The target is an excisionase-family DNA binding domain protein from Caldicellulosiruptor, and the sequence used here may be a single domain of it. The site combines hydrophobic side chains on its helices, a short loop, and a strand near the C-terminus.

Target sequence: MEIINLQKQREKIKRATYSIEEVAKLLGVSYKLASKLVHSKGFPKIQIGRRILIPKDLFWEWLKNNPEIKI

The binder is a nanobody (VHH), numbered sequentially along its chain rather than by an antibody scheme.

Starting binder sequence: QVQLQESGGGLVQAGGSLRLSCAASGRTFEDYPFGWFRQAPGKEREFVATVVDPPGFKVYADFVKGRFTLSRDNAKNMVYLQMNSLKPEDTAVYYCGANSEDGGFGDDGDDRYWGQGTQVTVSS

The predicted pose of the binder on its target:
Amino acid sequence: MEIINLQKQREKIKRATYSIEEVAKLLGVSYKLASKLVHSKGFPKIQIGRRILIPKDLFWEWLKNNPEIKI
Amino acid sequence: QVQLQESGGGLVQAGGSLRLSCAASGRTFEDYPFGWFRQAPGKEREFVATVVDPPGFKVYADFVKGRFTLSRDNAKNMVYLQMNSLKPEDTAVYYCGANSEDGGFGDDGDDRYWGQGTQVTVSS
Repeated sequence: MEIINLQKQREKIKRATYSIEEVAKLLGVSYKLASKLVHSKGFPKIQIGRRILIPKDLFWEWLKNNPEIKI
Repeated sequence: QVQLQESGGGLVQAGGSLRLSCAASGRTFEDYPFGWFRQAPGKEREFVATVVDPPGFKVYADFVKGRFTLSRDNAKNMVYLQMNSLKPEDTAVYYCGANSEDGGFGDDGDDRYWGQGTQVTVSS
């Protein structure tokens, strides 16, 4: 039961966040440009060691509140 | 699969304006972000601007913000690039591109989702 729940939680987290690569695809820009954006101040991210996860709901909310950017 | 066709290029004097158009067919804009890239002779293709819709999020390269403006017409499945205050250094072939499954426009260079390009020539 608990081991199965851990796997379900991992799947839930993967569905709830984007990677930088996924952000690049969603924006239609290179990984380098997406990484520059994700590392900017105020961008919604969770850093776990070397991994950066972008909460999906916060990402789309950020886009709505920042409709035009320069990079 | 997306089919892309650019138009609106041409010869213009410095300080002039052009409007580029990109017609998309096949899949809708909501499946792919659309962007503009350009390539001058002897240079690598470079990012100009992209739009993600919804929610209408726009990204401009630092060198073009303020002079170029993206817009779209959802009823016609068209994306436009209004280019004002053109400079000789804006001379290039301009490509409309749709994102590939493997990454952004500049990194993977997936030619499957590029248009043929439209020449913009800005004379001094």

All the structures and binding effects described here are computational predictions, with no experimental measurements behind them.

In the starting model, the binder's CDR2 lies across target L27 and the stretch from W60 to I69. Binder K58 and framework Y60 form backbone hydrogen bonds with target P67, I69 and I71. CDR1, CDR3 and framework F47 meet the target between K25 and L33. Each variant is compared with the parent sequence, meaning the best design up to that point.

## Variant 1: F57→Y

Binder F57, in CDR2, rests among target L27, W62, L63, N66, P67 and I69, and F57→Y adds a hydroxyl to its ring. The mutation is predicted to be severely damaging, and the parent stays. The variant has no reliable binding pose from which to read contacts. This largely nonpolar pocket probably fits phenylalanine closely, with neither room nor a partner for a hydroxyl.

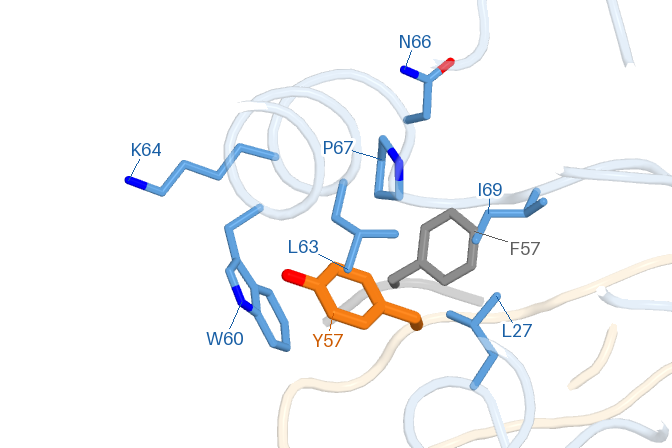
F57→Y with target L27, L63, P67 and I69 among its neighbours, showing the old side chain in gray, the new one in orange and the target in blue. Throughout, dashed lines are the polar contacts of just the one model drawn; a bond that most other predictions lack is treated as absent in the text.

## Variant 2: F105→L

F105→L replaces a CDR3 ring that lies against target G28 with a branched aliphatic side chain. It is predicted to be tolerated, without a gain, and is not kept. The leucine leans on target K25 instead, which suggests that either hydrophobic residue can find a resting place here.

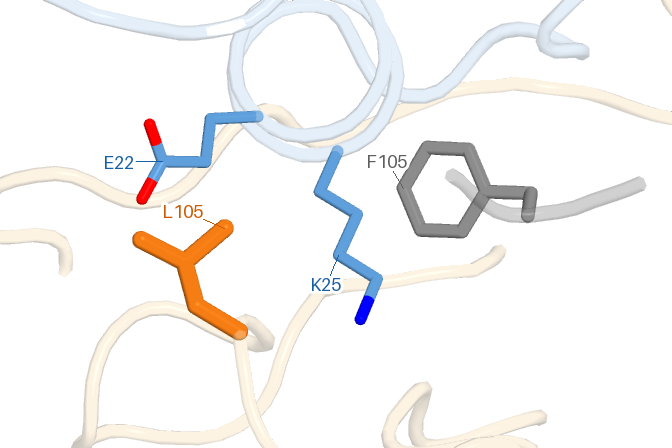
F105→L near target E22 and K25, with the old binder overlaid on the new pose.

## Variant 3: F57→L

F57→L puts a smaller hydrophobic residue where the binder's ring contacts target L27, W62, L63, N66, P67 and I69. This variant underperforms in silico and is dropped. Its pose is again uncertain. Taken with the tyrosine result, this implies that shape matters as well as hydrophobicity, since leucine cannot fill the space of a flat ring.

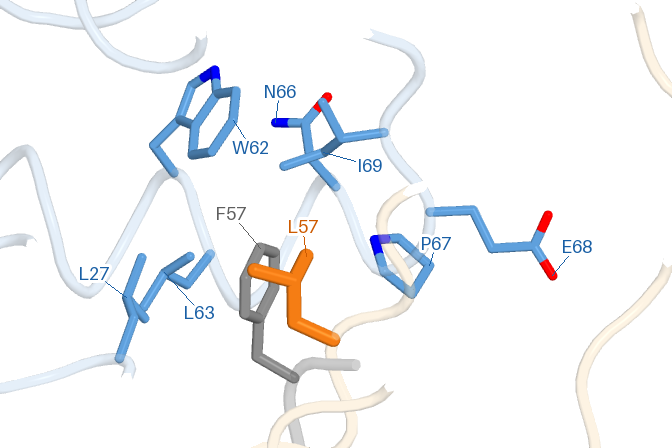
F57→L among target residues including L27, W62, L63 and I69.

## Variant 4: P33→N/D102→G

In P33→N/D102→G, the binder's CDR1 proline packs against target L27 and G28, while the CDR3 aspartate has no lasting contact. The modelled interface deteriorates sharply, so neither mutation is kept. No dependable pose emerges. Asparagine may be too polar for the proline's spot, or glycine may loosen CDR3, and this variant cannot separate the two effects.

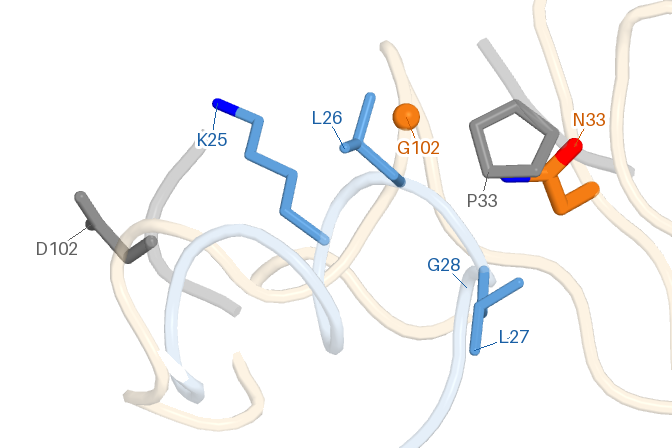
P33→N/D102→G with target K25, L26, L27 and G28.

## Variant 5: P55→Q

Binder P55 sits in CDR2 against target W60, L63 and K64, and P55→Q makes it longer and polar. The mutation is expected to hurt, and the parent is unchanged. Glutamine only grazes target W60. Binder F57 also loses target L27, W62 and N66, although it picks up K64 and binder F47 reaches I71. The rigid proline probably both covers a hydrophobic surface and helps seat F57.

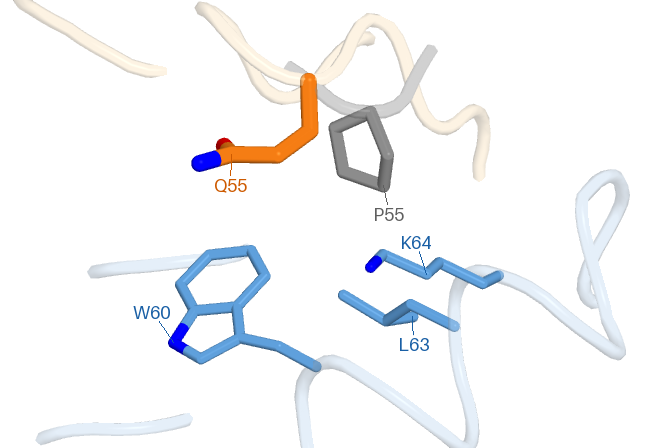
P55→Q beside target W60, L63 and K64.

## Variant 6: E101→V

E101→V exchanges a CDR3 glutamate that has no persistent target contact for a small hydrophobic residue. The variant outperforms the parent in silico and takes its place. Valine packs against target L26, and binder F105 now lies along target E22, K25 and L26. A nonpolar side chain likely suits the leucine better than a charge does, and may help CDR3 settle onto this helix.

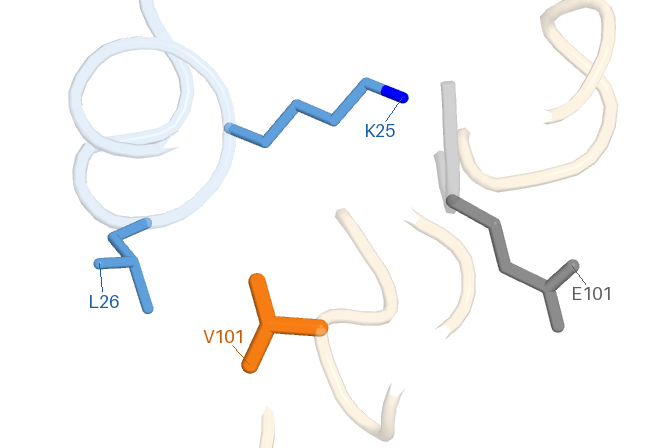
E101→V near target K25 and L26, with the old binder superimposed on the new pose.

## Variant 7: V52→T/G103→Y

V52→T/G103→Y changes a CDR2 valine that touches target L27 and W60, along with a CDR3 glycine that makes no regular contact. The pair is predicted to be highly damaging and is discarded. The binder cannot be placed with confidence. Threonine keeps valine's shape but brings a hydroxyl to a hydrophobic patch, a plausible cost, though this result alone does not clear the bulky tyrosine.

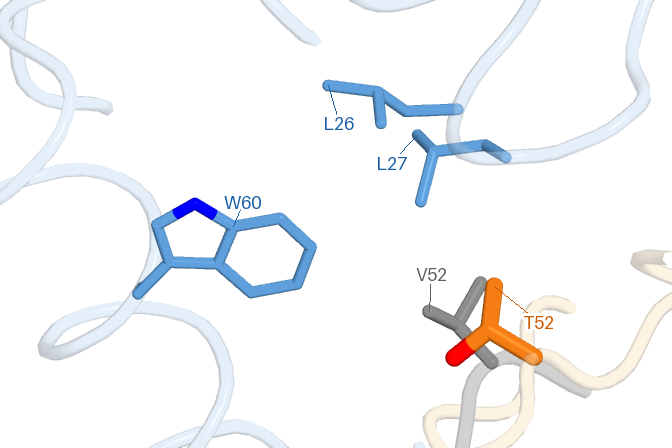
V52→T with target L26, L27 and W60.

## Variant 8: D111→G

Binder D111, in CDR3, has no stable contact with the target, and D111→G removes its side chain. The modelled interface deteriorates, so the aspartate stays. Glycine makes no contact either, but binder F105 leaves target E22, K25 and L26 for G28, while binder K58 gains target E68. The effect seems indirect, with D111 perhaps supporting the loop shape that holds F105 on the helix.

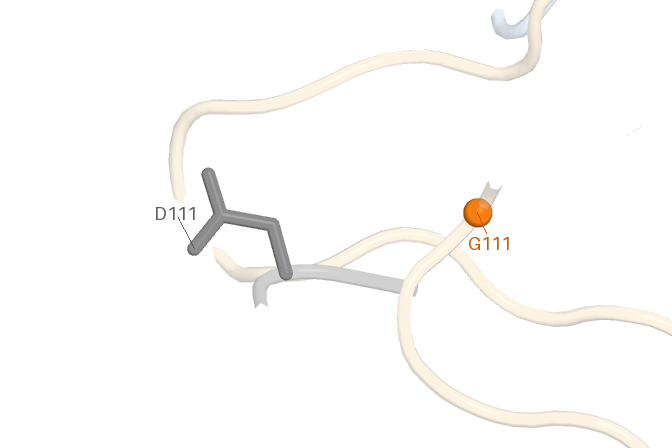
D111→G, with the old binder overlaid on the new pose and no target residue close enough to draw.

## Variant 9: G106→D

G106→D adds a negative charge at a CDR3 position that just brushes target K25. Predicted binding is essentially unchanged, and the mutation is not carried forward. The aspartate also only skims K25, so having a lysine nearby is apparently not enough to make a useful charge pair.

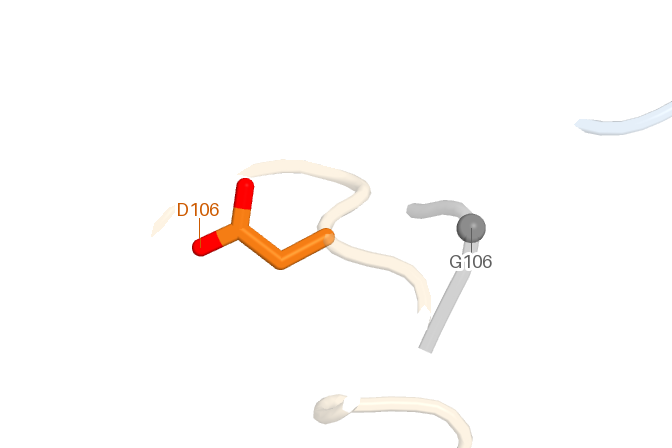
G106→D, with the old binder laid over the new pose and no target residue within drawing range.

## Variant 10: G56→S

Binder G56 lies between P55 and F57 in CDR2 and makes only glancing contact with target P67. G56→S is predicted to be advantageous, and it joins V101 in the parent sequence. Serine touches P67 just as lightly, while binder D110, over in CDR3, now packs against target K25. The local contacts do not explain the gain, though serine may steady the CDR2 backbone.

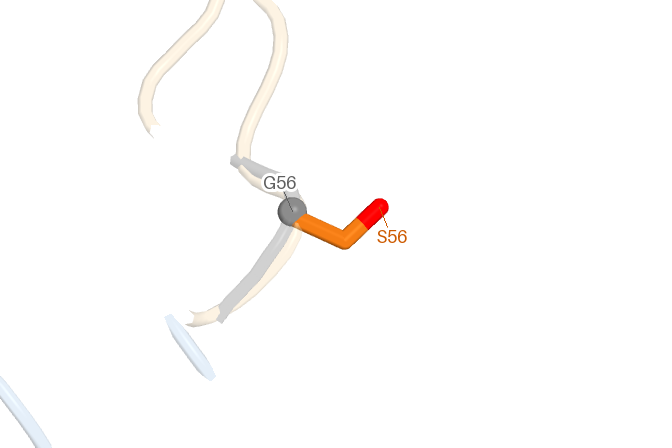
G56→S, with no target residue near enough to show.

## Variant 11: P33→L

Binder P33 now contacts target L26, L27 and G28, and P33→L offers that surface a larger hydrophobic residue. The variant underperforms badly in silico, leaving proline in place. No trustworthy pose is found. Both this leucine and the earlier asparagine-containing variant fare poorly, so the position probably depends on proline's compact ring or its constrained backbone.

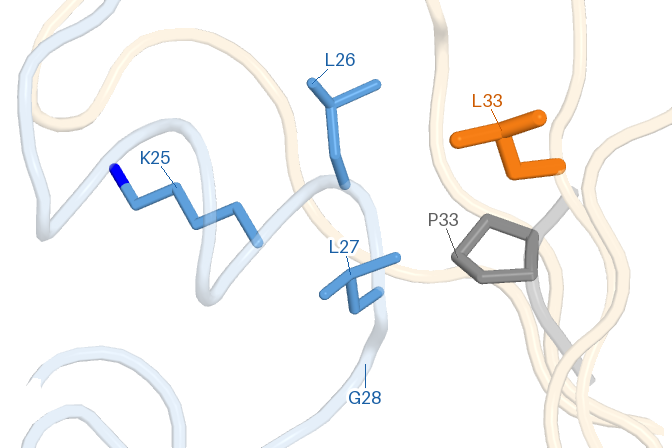
P33→L next to target K25, L26, L27 and G28.

## Variant 12: V59→I/G104→D

V59→I/G104→D enlarges a CDR2 valine that rests on target I69 and I71, and adds a charge at a CDR3 glycine with no consistent contact. The modelled interface improves, and both mutations enter the parent sequence. Isoleucine keeps I69 and I71 and also reaches target L27, while the aspartate stays clear of the target. Fuller hydrophobic packing is a reasonable explanation, but neither mutation is tested alone, so the gain belongs to the pair.

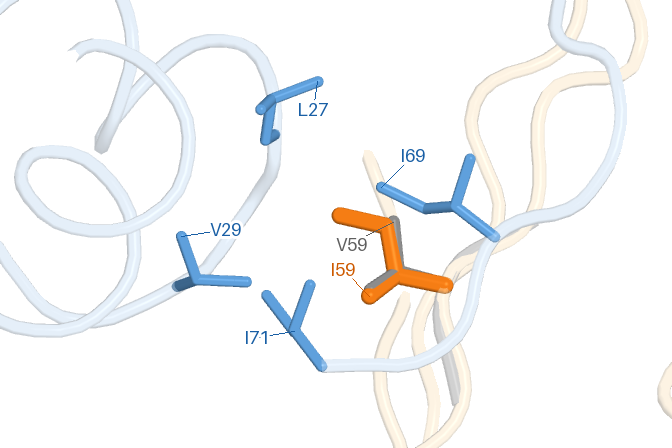
V59→I with target L27, V29, I69 and I71.

## Variant 13: F57→Y

F57→Y returns on the updated parent, where the binder's phenylalanine still contacts target L27, W62, L63, N66, P67 and I69. It is expected to hurt greatly and is set aside. Once more the pose is unresolved. The neighbouring S56 and I59 do not appear to have made the pocket any more accepting of a hydroxyl.

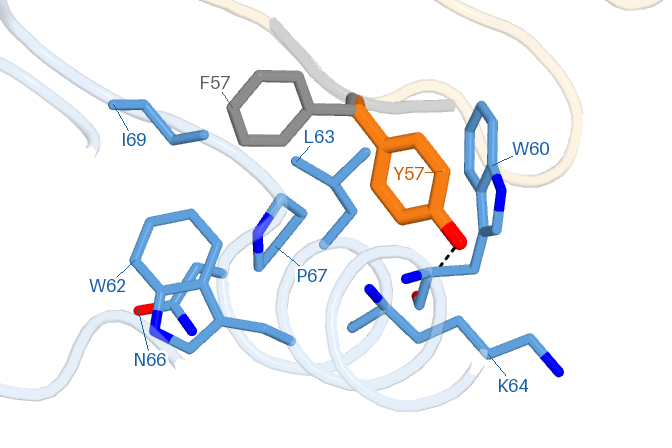
F57→Y among target residues including W62, L63, P67 and I69.

## Variant 14: G106→D

G106→D is also revisited, with the binder's glycine now lacking any steady target contact. The variant performs about as well as the parent in silico, and is not adopted. The aspartate finds no partner, which fits a position that contributes little. Framework D62 of the binder picks up a contact with target K70, without evident benefit.

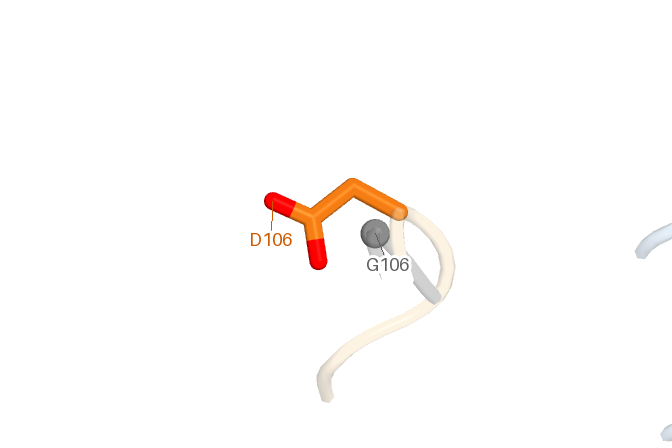
G106→D, with no target residue close enough to appear.

## Variant 15: G103→Y

G103→Y places a large ring, on its own this time, at a CDR3 position that does not engage the target. It is predicted to be tolerated but brings no advantage, so the parent stands. Tyrosine forms no lasting contact either. This points to V52→T as the likelier problem in variant 7, although the parent has changed since then.

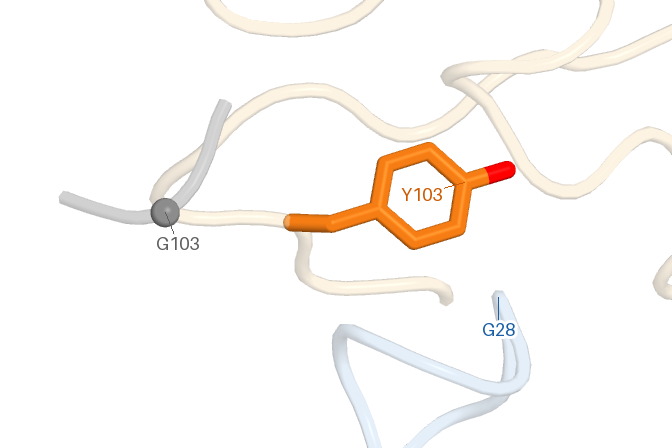
G103→Y near target G28, with the old binder superimposed on the new pose.

## Variant 16: T50→K

Binder T50, in CDR2, hydrogen bonds to the backbone of target L27 and packs against V29. T50→K, which makes it long and positively charged, is predicted to be strongly damaging and is not kept. Lysine bonds to the backbone of target G28 instead and lies against G28 and V29.

Elsewhere, binder P33 loses target L26, binder F47 loses V29, and binder N99 loses its hydrogen bond to the K25 backbone, while binder K58 gains E68. The lysine is probably too long for this spot and displaces the surrounding contacts.

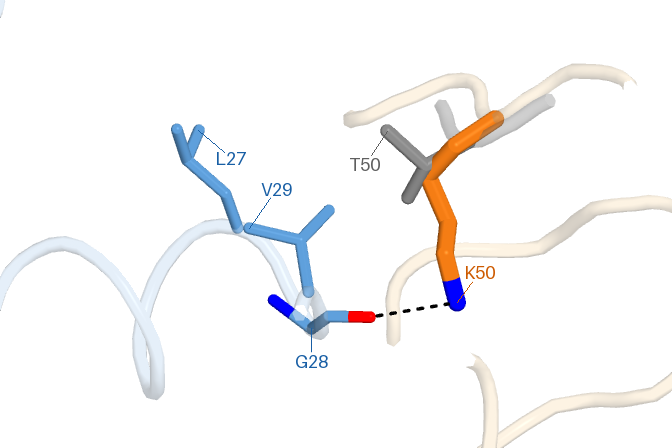
T50→K beside target L27, G28 and V29.

## Variant 17: D108→E

D108→E lengthens an acidic CDR3 side chain that has no sustained contact with the target. The mutation is expected neither to help nor to hurt, and the parent is retained. Glutamate does not engage the target either, so a little extra length with the same charge likely changes little.

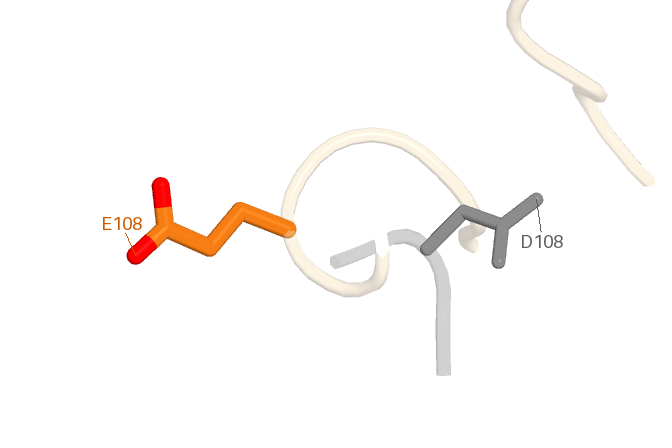
D108→E, with the old binder overlaid on the new pose and no target residue near enough to draw.

## The resulting design

The best design overall is variant 12, which carries G56→S/V59→I/E101→V/G104→D. It far outperforms the starting nanobody in silico, although confidence in its modelled interface is only moderate.

Final binder sequence: QVQLQESGGGLVQAGGSLRLSCAASGRTFEDYPFGWFRQAPGKEREFVATVVDPPSFKIYADFVKGRFTLSRDNAKNMVYLQMNSLKPEDTAVYYCGANSVDGDFGDDGDDRYWGQGTQVTVSS

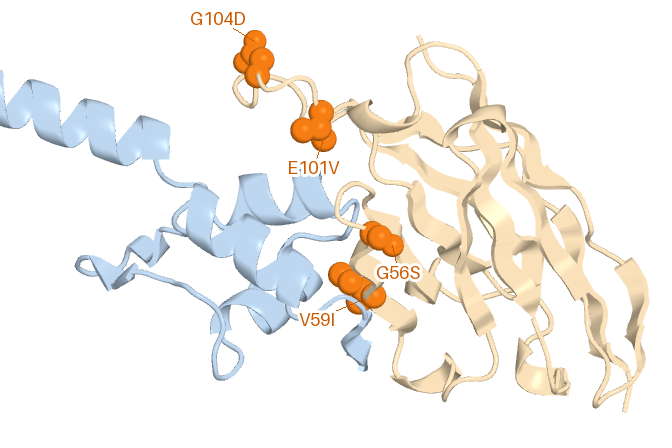
The final complex, with the target in pale blue, the binder in pale orange and the side chains that differ from the start as orange spheres.

## What this target wants from a binder

The predictions favor a closely fitted hydrophobic surface around target L27, which binder P33, V52, F57 and I59 all touch. Position 57 does best as phenylalanine, and positions 33 and 55 as proline. Valine is the safer choice at 52, and the small threonine at 50 suits the L27 backbone. Isoleucine at 59, retained together with D104, bridges target L27, I69 and I71. Serine is preferred to glycine at 56, for reasons that remain unclear.

Around this core, the model pairs the backbones of binder K58, Y60 and D62 with the target's C-terminal stretch, while binder F47 covers target V29 and L33. Binder N99 and R112 hydrogen bond to the backbones of target K25 and G28, respectively. None of these binder positions is tested by mutation.

In CDR3, the predictions favor a small hydrophobic residue at 101 against target L26, with F105 alongside on target Y18, E22, K25 and L26. The substitutions tried alone at 103, 106 and 108 make little difference. The models argue against adding polar groups or substantial bulk to the core, replacing the prolines at 33 and 55, and trimming D111 to glycine, even though that residue has no steady contact with the target.